Q: The target is a winged helix-turn-helix transcriptional regulator from Bacillota: MLRLYNHKFKCEMELTVYLISGKWKIPILWNLKEGTMRFAEIKRQLGSVTPKMLTQQLRELEEANLVKRLVYAEIPPRVEYSLTEDAISILPILKQLSQWGTNYYHKHKVE

The starting binder is a nanobody, numbered sequentially along its chain: QVQLVESGGGLVQPGRSLRLSCAASGVTAGDAGSAWYRQAPGKQRELVASITSSGTTKYADSVKGRFTISRDNGKNTVYLQMNSLKPEDTAVYYCNVAGPYWWGQGTQVTVSS

Backbone model:
Amino acid sequence: MLRLYNHKFKCEMELTVYLISGKWKIPILWNLKEGTMRFAEIKRQLGSVTPKMLTQQLRELEEANLVKRLVYAEIPPRVEYSLTEDAISILPILKQLSQWGTNYYHKHKVE
Amino acid sequence: QVQLVESGGGLVQPGRSLRLSCAASGVTAGDAGSAWYRQAPGKQRELVASITSSGTTKYADSVKGRFTISRDNGKNTVYLQMNSLKPEDTAVYYCNVAGPYWWGQGTQVTVSS
Repeated sequence: MLRLYNHKFKCEMELTVYLISGKWKIPILWNLKEGTMRFAEIKRQLGSVTPKMLTQQLRELEEANLVKRLVYAEIPPRVEYSLTEDAISILPILKQLSQWGTNYYHKHKVE
Repeated sequence: QVQLVESGGGLVQPGRSLRLSCAASGVTAGDAGSAWYRQAPGKQRELVASITSSGTTKYADSVKGRFTISRDNGKNTVYLQMNSLKPEDTAVYYCNVAGPYWWGQGTQVTVSS
């Protein structure tokens, strides 16, 4: 039994799913591996995500220490998002997931 | 722990070349985007060149045609080849991999007669 973020997890895989699952979290991390991005840039890259959904997803990733919100003291303030070191440590795993997805697509696509 | 160590700067005459190196550890540079930034005295840090994980490059207008960003995945190292250097290129140069908030001391480039 694991306890983190006011939740109980039966195993480590349940924690991982809690941290990165869903439609948008992995795509957000995958885009941010290329460098810092503003909210509008992330939204543009994701396409169909609503601003409300993206705001919630970024908040959850920030609370999980996977994304860092950088606020620069300008007028108006400039806000950017980047990966944390925890999220950088996930990149080799995400690369493997991406490769698995590529192989799955080629095996199952109809031609 | 992400660590980035810049090297290769120096004092050179206008028209000369330098090659900057950025040795990365704690991150695989080939899996992420990389960039070179520079900061001249009294100015804000600016993006000079970037390269995506897939190899797509972008350059600031002031350096297009003179600078080339590249990556050697075997050495986990990012490079900036700087040709036809001008006094306006004088700055401290910083590299970044995957995110812009890891800043080392950088490497000084001074272009002067």

A: Every structure and binding outcome here comes from a prediction model rather than a measurement.

Q: The first round swaps binder V to Y at position 27 and G to Y at 33, both in CDR1. V27 rests on target I88, and G33's backbone hydrogen-bonds to target K33 and E34. Good or bad for predicted binding?

A: Bad, by a wide margin, so the start remains the current lead. Y27 still meets I88, but Y33 loses the bond to E34. The rings may be too bulky.

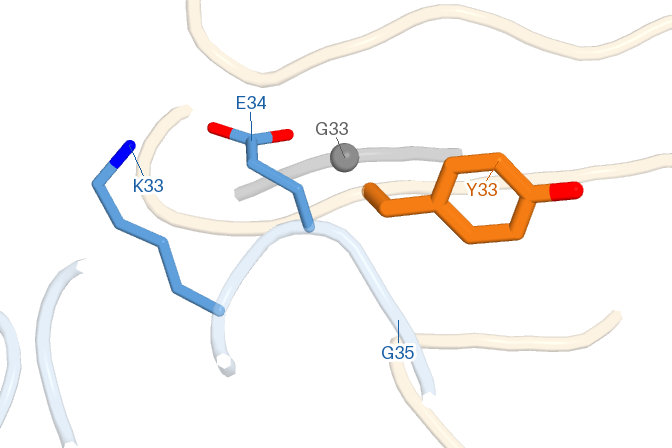
G to Y at 33 beside target K33, E34 and G35, with old side chains gray, new ones orange and target residues blue. In every panel, a dashed line is a polar contact in that particular model; the text counts only contacts that most of the models share.

Q: Next are A to E at 32, which grazes target K33, E34 and L91, and G to H at 33. Which is predicted to bind more tightly, variant or lead?

A: The lead, by far. The variant has no reliable pose, so its contacts can't explain why.

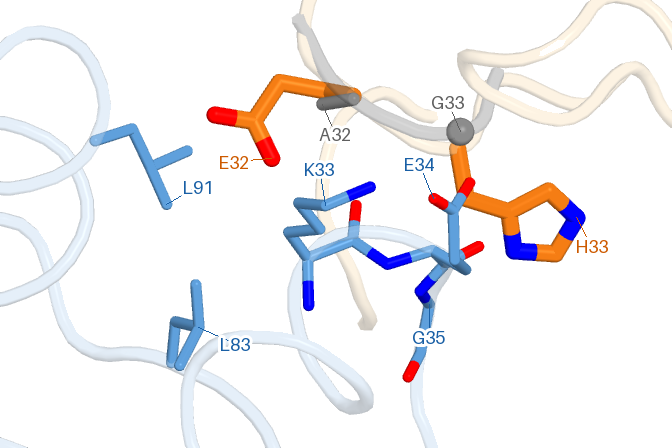
The swaps at 32 and 33, overlaid on the lead's pose near target K33, E34 and L91.

Q: Take T to R at 52 in CDR2 and P to G at 100 in CDR3. T52 brushes target E34, and P100 rests on target T36. Is the predicted effect on affinity positive, negative or null?

A: Positive, and this becomes the current lead. R52 lies against E34, and G100's backbone hydrogen-bonds to target S82. Unlike proline, glycine is flexible and has a backbone NH, which may help, though either swap could be responsible.

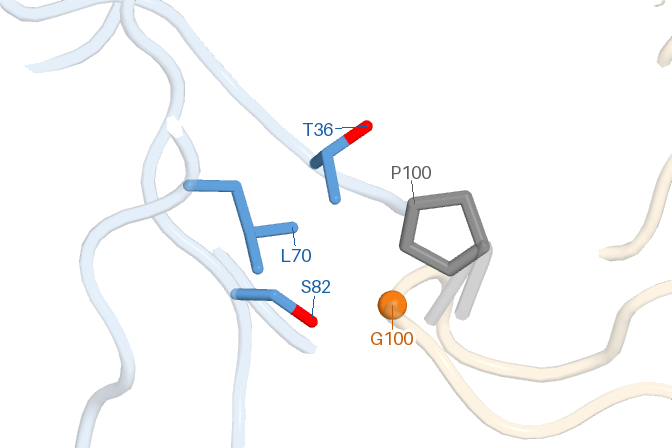
P to G at 100, with target T36, L70 and S82.

Q: Rate D to H at 31 with G to R at 99 for predicted affinity. D31 forms a salt bridge with target K95, and G99 skims target G35, T36 and S82.

A: Strongly negative, most likely. No dependable pose emerges. Histidine gives up the charge that suits K95, and arginine may not fit at 99.

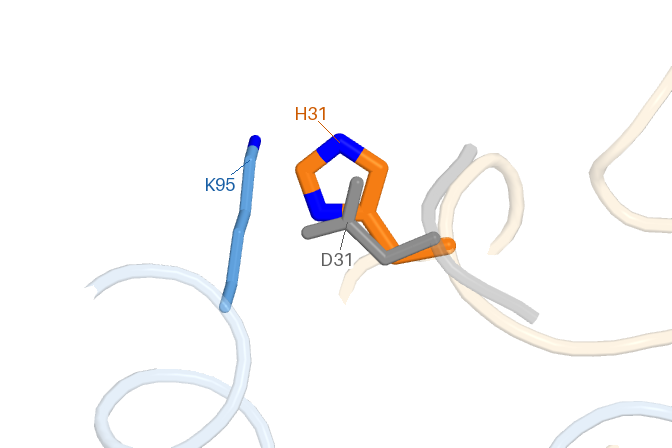
D to H at 31, overlaid on the lead's pose near target K95.

Q: In CDR3, Y to L at 101 comes with W to M at 102. Y101 leans on target K68, and W102 on target T84, E85 and I88. Good or bad in the model?

A: Good, and both carry forward in the new lead. L101 reaches target K68, L70 and T84, while M102 keeps only E85. Binder A32 gains target K33 and binder A98 gains I88, although G100 loses its bond to S82. Slimmer side chains perhaps let the loops settle closer.

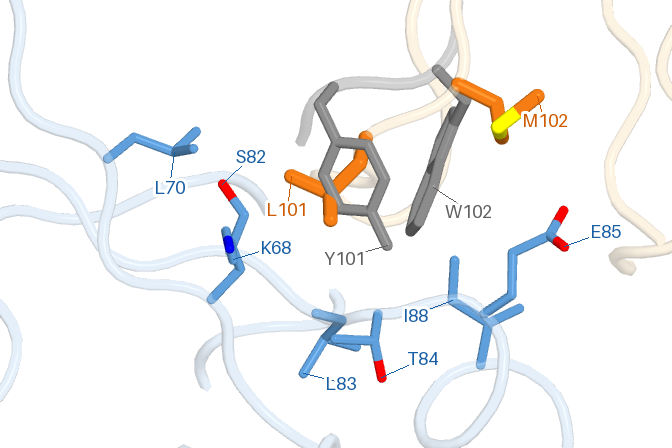
The swaps at 101 and 102 among target K68, L70, T84, E85 and I88.

Q: Consider V to A at 27, on target I88, and D to K at 31, paired with target K95. Does variant or lead have the tighter predicted binding?

A: The lead, by a long way. The variant's placement is uncertain. Lysine would probably repel K95, and alanine offers I88 less surface.

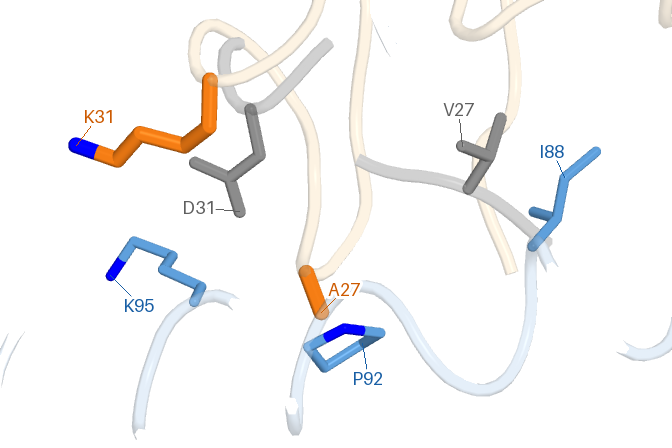
The swaps at 27 and 31, with target I88, P92 and K95.

Q: What is the expected effect of G to Q at 99 and M to K at 102? In the lead, G99's backbone bonds to target S82, and M102 touches target E85.

A: Sharply negative. Q99 only grazes target S82 and L83, and K102 hardly reaches E85 despite their opposite charges. A side chain at 99 may push the backbone away.

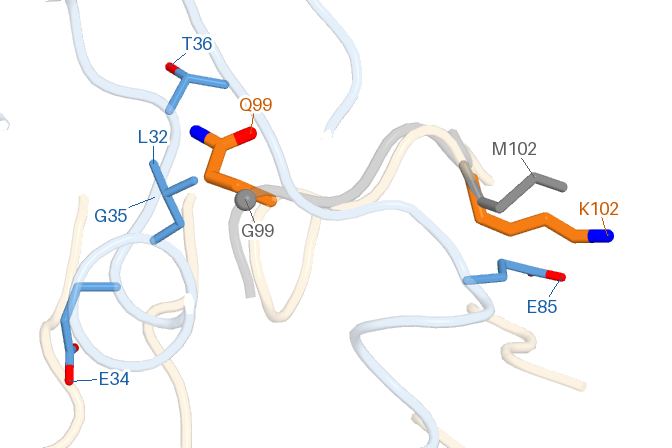
The swaps at 99 and 102, with target L32, G35, T36 and E85.

Q: How does the model rate D to E at 31, opposite target K95, with M to R at 102, against target E85?

A: Null, most likely, and the lead stays. E31 preserves the salt bridge and a backbone bond to target K33, and R102 rests on E85. Either acid seems to serve at 31. Tolerance of arginine at 102 also casts suspicion on Q99 in the previous round.

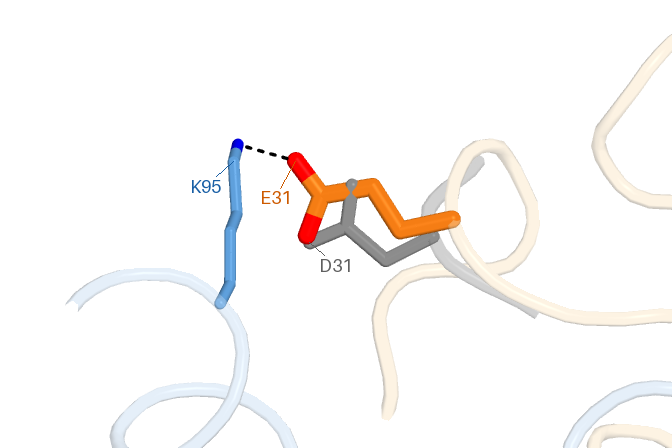
D to E at 31, with target K95.

Q: Now come A to Y at 32, on target K33, and L to I at 101, on target K68, L70 and T84. Good or bad for computed binding?

A: Very bad. Y32 meets target L91 and I101 moves to target E85, while binder V2 and V27 lose target I88. The binder appears to shift, and a new salt bridge from its K58 to target E41 doesn't compensate.

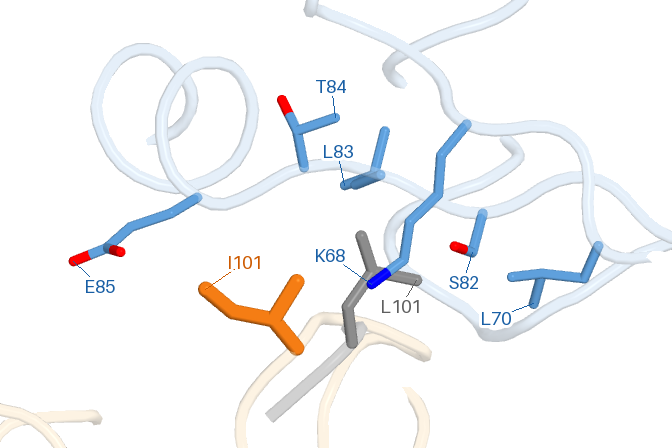
L to I at 101, with target K68, L70, T84 and E85.

Q: Compare the lead with G to A at 26 plus V to L at 27. G26 skirts target I88, and V27 sits against it. Which is modelled as tighter?

A: The lead, by far. A26 makes no lasting contact, L27 only brushes I88, and binder G33 loses its bond to target E34. Even small additions may displace CDR1.

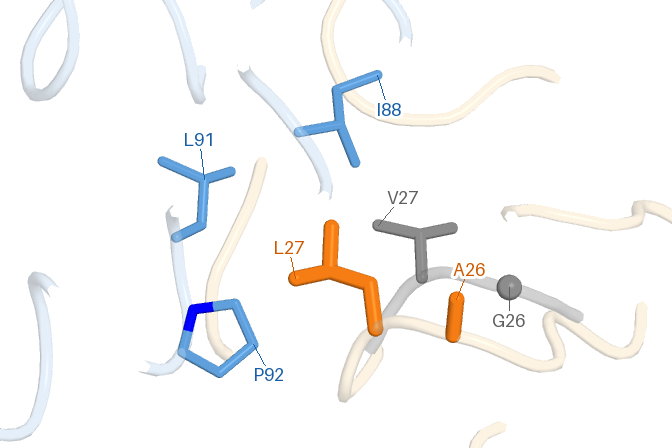
The swaps at 26 and 27, with target I88, L91 and P92.

Q: R to T at 52, beside target E34, joins L to A at 101, on target K68, L70 and T84. Is the predicted effect positive, negative or null?

A: Null, so the lead is unchanged. T52 scarcely touches E34. A101 keeps K68, and the backbones of binder G99 and A101 bond to that of target L83, perhaps offsetting the lost packing. Arginine looks dispensable, hinting that G100 matters more in the third round.

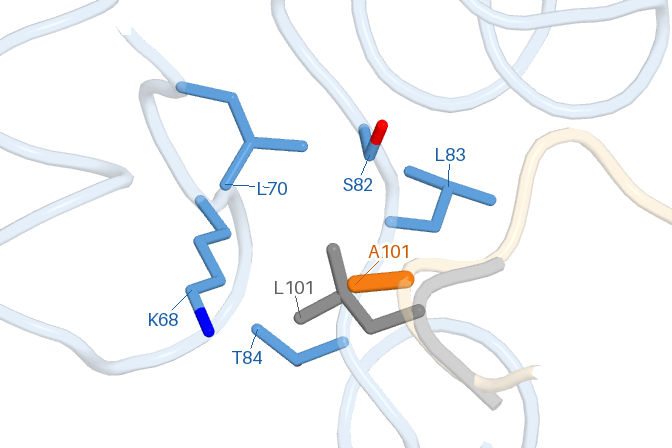
L to A at 101, with target K68, L70, L83 and T84.

Q: Rate the predicted affinity with A to Y at 32, on target K33, and L to F at 101, on target K68, L70 and T84.

A: Heavily negative, most likely. Y32 touches target K33 and L91, F101 moves to target E85 and I88, and binder V2 and V27 again lose I88. Both variants with Y32 shift this way, making it the likelier cause.

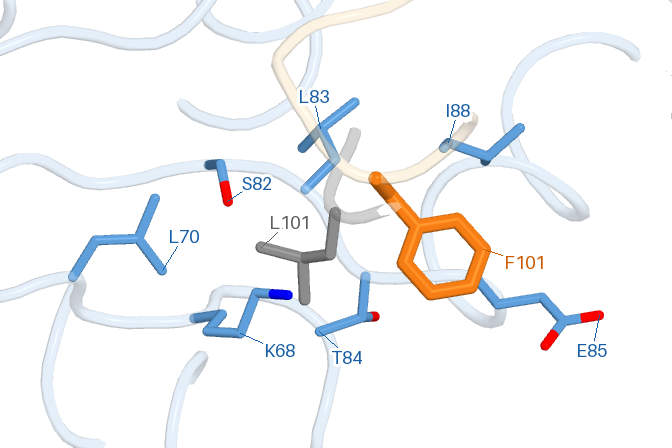
L to F at 101, with target K68, L70, E85 and I88.

Q: Good or bad for predicted binding: R to I at 52, against target E34, and G to L at 99, bonded to target S82?

A: Decidedly bad. I52 still meets E34, but L99 trades the bond for contact with target I88, and binder L101 loses target T84. Leucine plausibly pries CDR3 out of place.

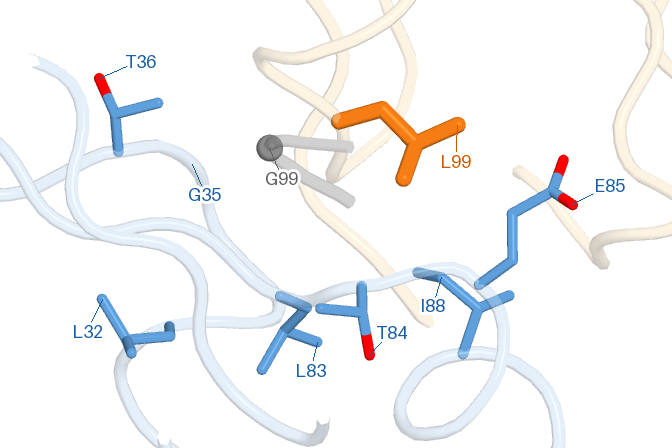
G to L at 99, with target L32, T36, L83 and I88.

Q: Take G to R at 26, at the edge of target I88, and R to P at 52, on target E34. Does the model favor variant or lead?

A: The lead, strongly. R26 finds no steady partner, P52 only skims E34, and binder D31 loses its bond to target K33 and its packing against target K95. Losing glycine or adding proline could distort the loops.

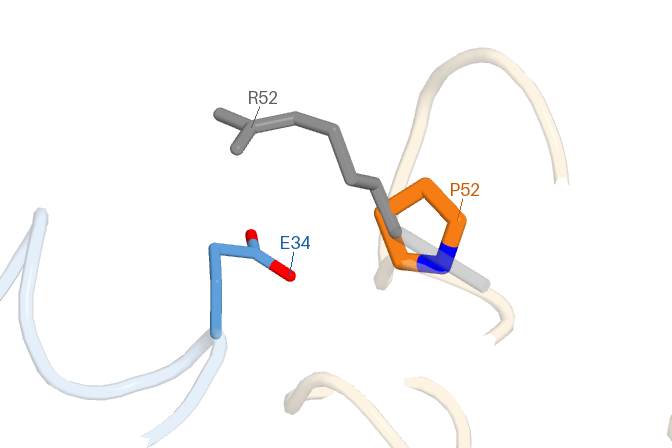
R to P at 52, with target E34.

Q: What is the computed effect of G to Y at 33, bonded to target K33 and E34, and G to F at 100, grazing target L83 and I88?

A: Deeply negative, with no trustworthy pose. The rings may obstruct a close backbone approach.

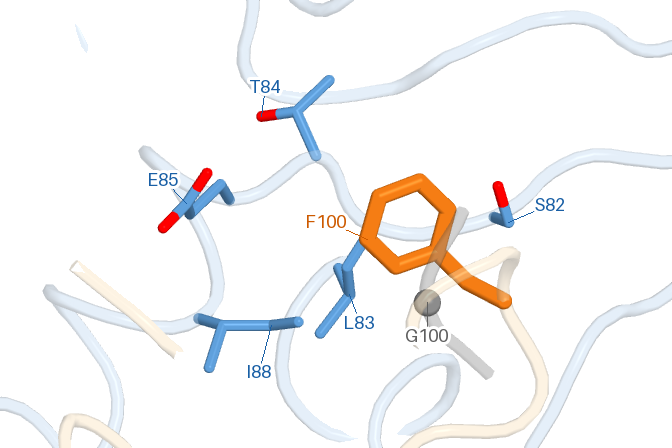
G to F at 100, with target S82, L83 and I88.

Q: Rate G to L at 26, near target I88, with G to V at 99, bonded to target S82.

A: Very negative for predicted affinity, most likely. The model can't place this variant with confidence. Either site may need glycine's small size or flexibility.

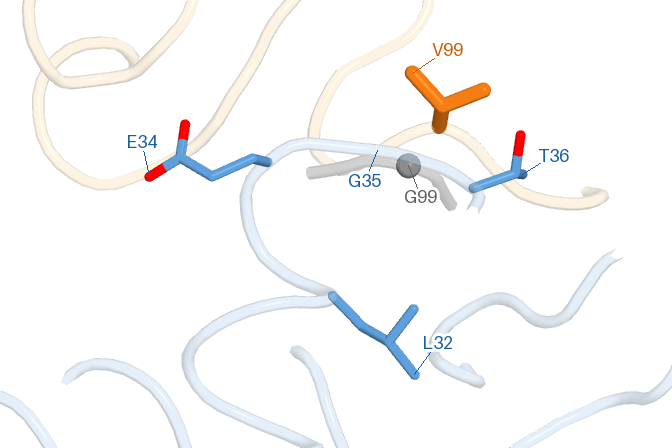
G to V at 99, with target L32, E34, G35 and T36.

Q: And G to T at both 33 and 100? G33 bonds to target K33 and E34, and G100 brushes target L83 and I88. Good or bad in the model?

A: Very bad. Yet T33 keeps its bonds and adds more to E34, and T100 nestles against L83 and I88. Elsewhere, binder D31 loosens from target K33 and K95, and binder A98 leaves I88. Local gains apparently cost the wider fit.

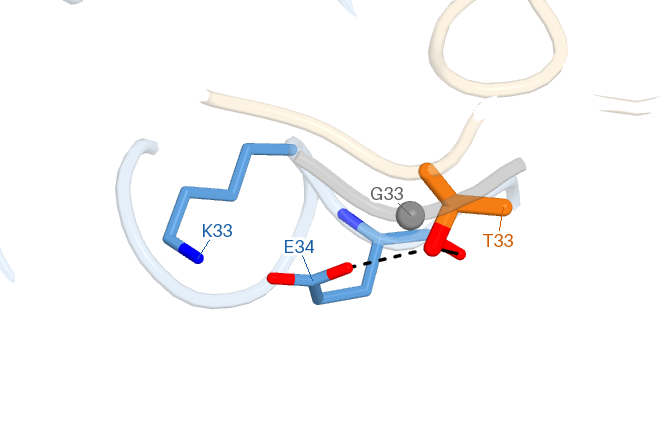
G to T at 33, with target K33 and E34.

Q: Compare the lead with S to R at 53 plus A to Y at 98. S53 hydrogen-bonds to target K33 and E34, and A98 touches target I88. Which has stronger predicted binding?

A: The lead, by a wide margin. No convincing pose appears. Both replacements are much larger, and arginine might also repel K33.

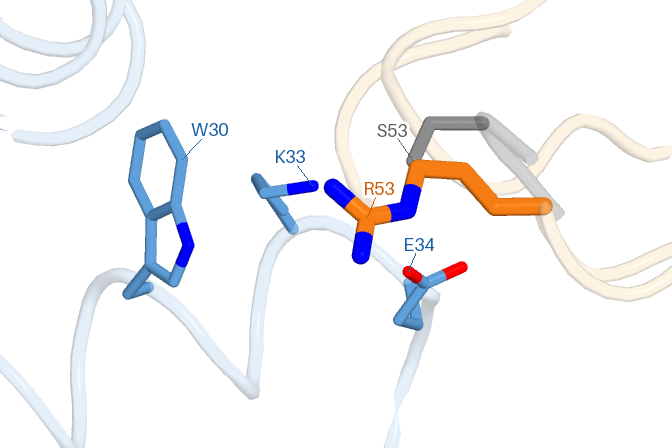
S to R at 53, with target W30, K33 and E34.

Q: Is the predicted effect positive, negative or null for D to N at 31, paired with target K95, and G to D at 99, bonded to target S82?

A: Strongly negative, again without a reliable pose. Asparagine keeps the size but not the charge, although the swap at 99 alone might account for the loss.

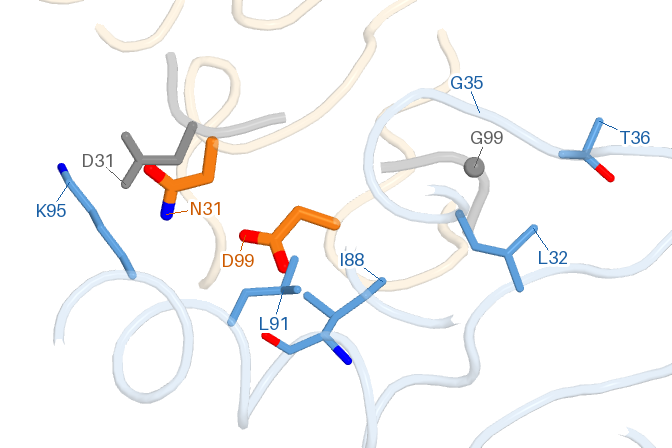
The swaps at 31 and 99, overlaid on the lead's pose near target L32, T36 and K95.

Q: Which design comes out best overall?

A: The lead from round five, carrying R52, G100, L101 and M102. It is predicted to bind better than the start, with moderate confidence in its interface: QVQLVESGGGLVQPGRSLRLSCAASGVTAGDAGSAWYRQAPGKQRELVASIRSSGTTKYADSVKGRFTISRDNGKNTVYLQMNSLKPEDTAVYYCNVAGGLMWGQGTQVTVSS

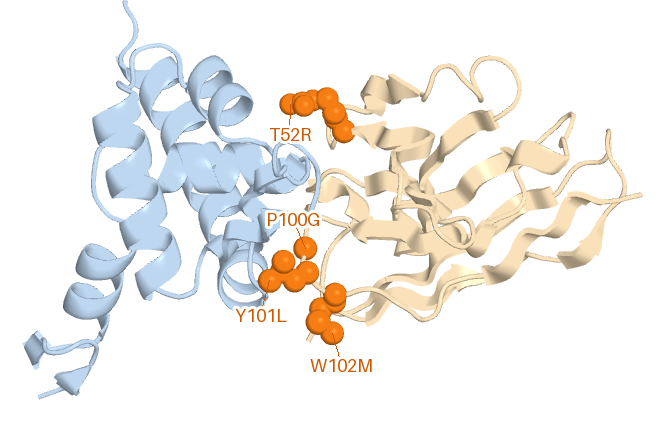
The whole complex, with the target pale blue, the binder pale orange and side chains changed from the start as orange spheres.

Q: What does this target want from a binder?

A: The predictions favor compact loops that bring their backbone close. In the binder, that means G33 and S53 bonding to target K33 and E34, G99 bonding to target S82, and glycine at 26 and 100. They favor an acid at 31 facing target K95, alanine at 32, and the small hydrophobic V2, V27 and A98 around target I88.

Binder positions 52, 101 and 102 look more forgiving, accepting arginine or threonine, leucine or alanine, and methionine or arginine, respectively. The predictions argue against removing the charge at 31 or adding bulk at 26, 32, 33, 99 or 100, even where that creates contacts. Because the swaps all come in pairs, each preference remains an inference.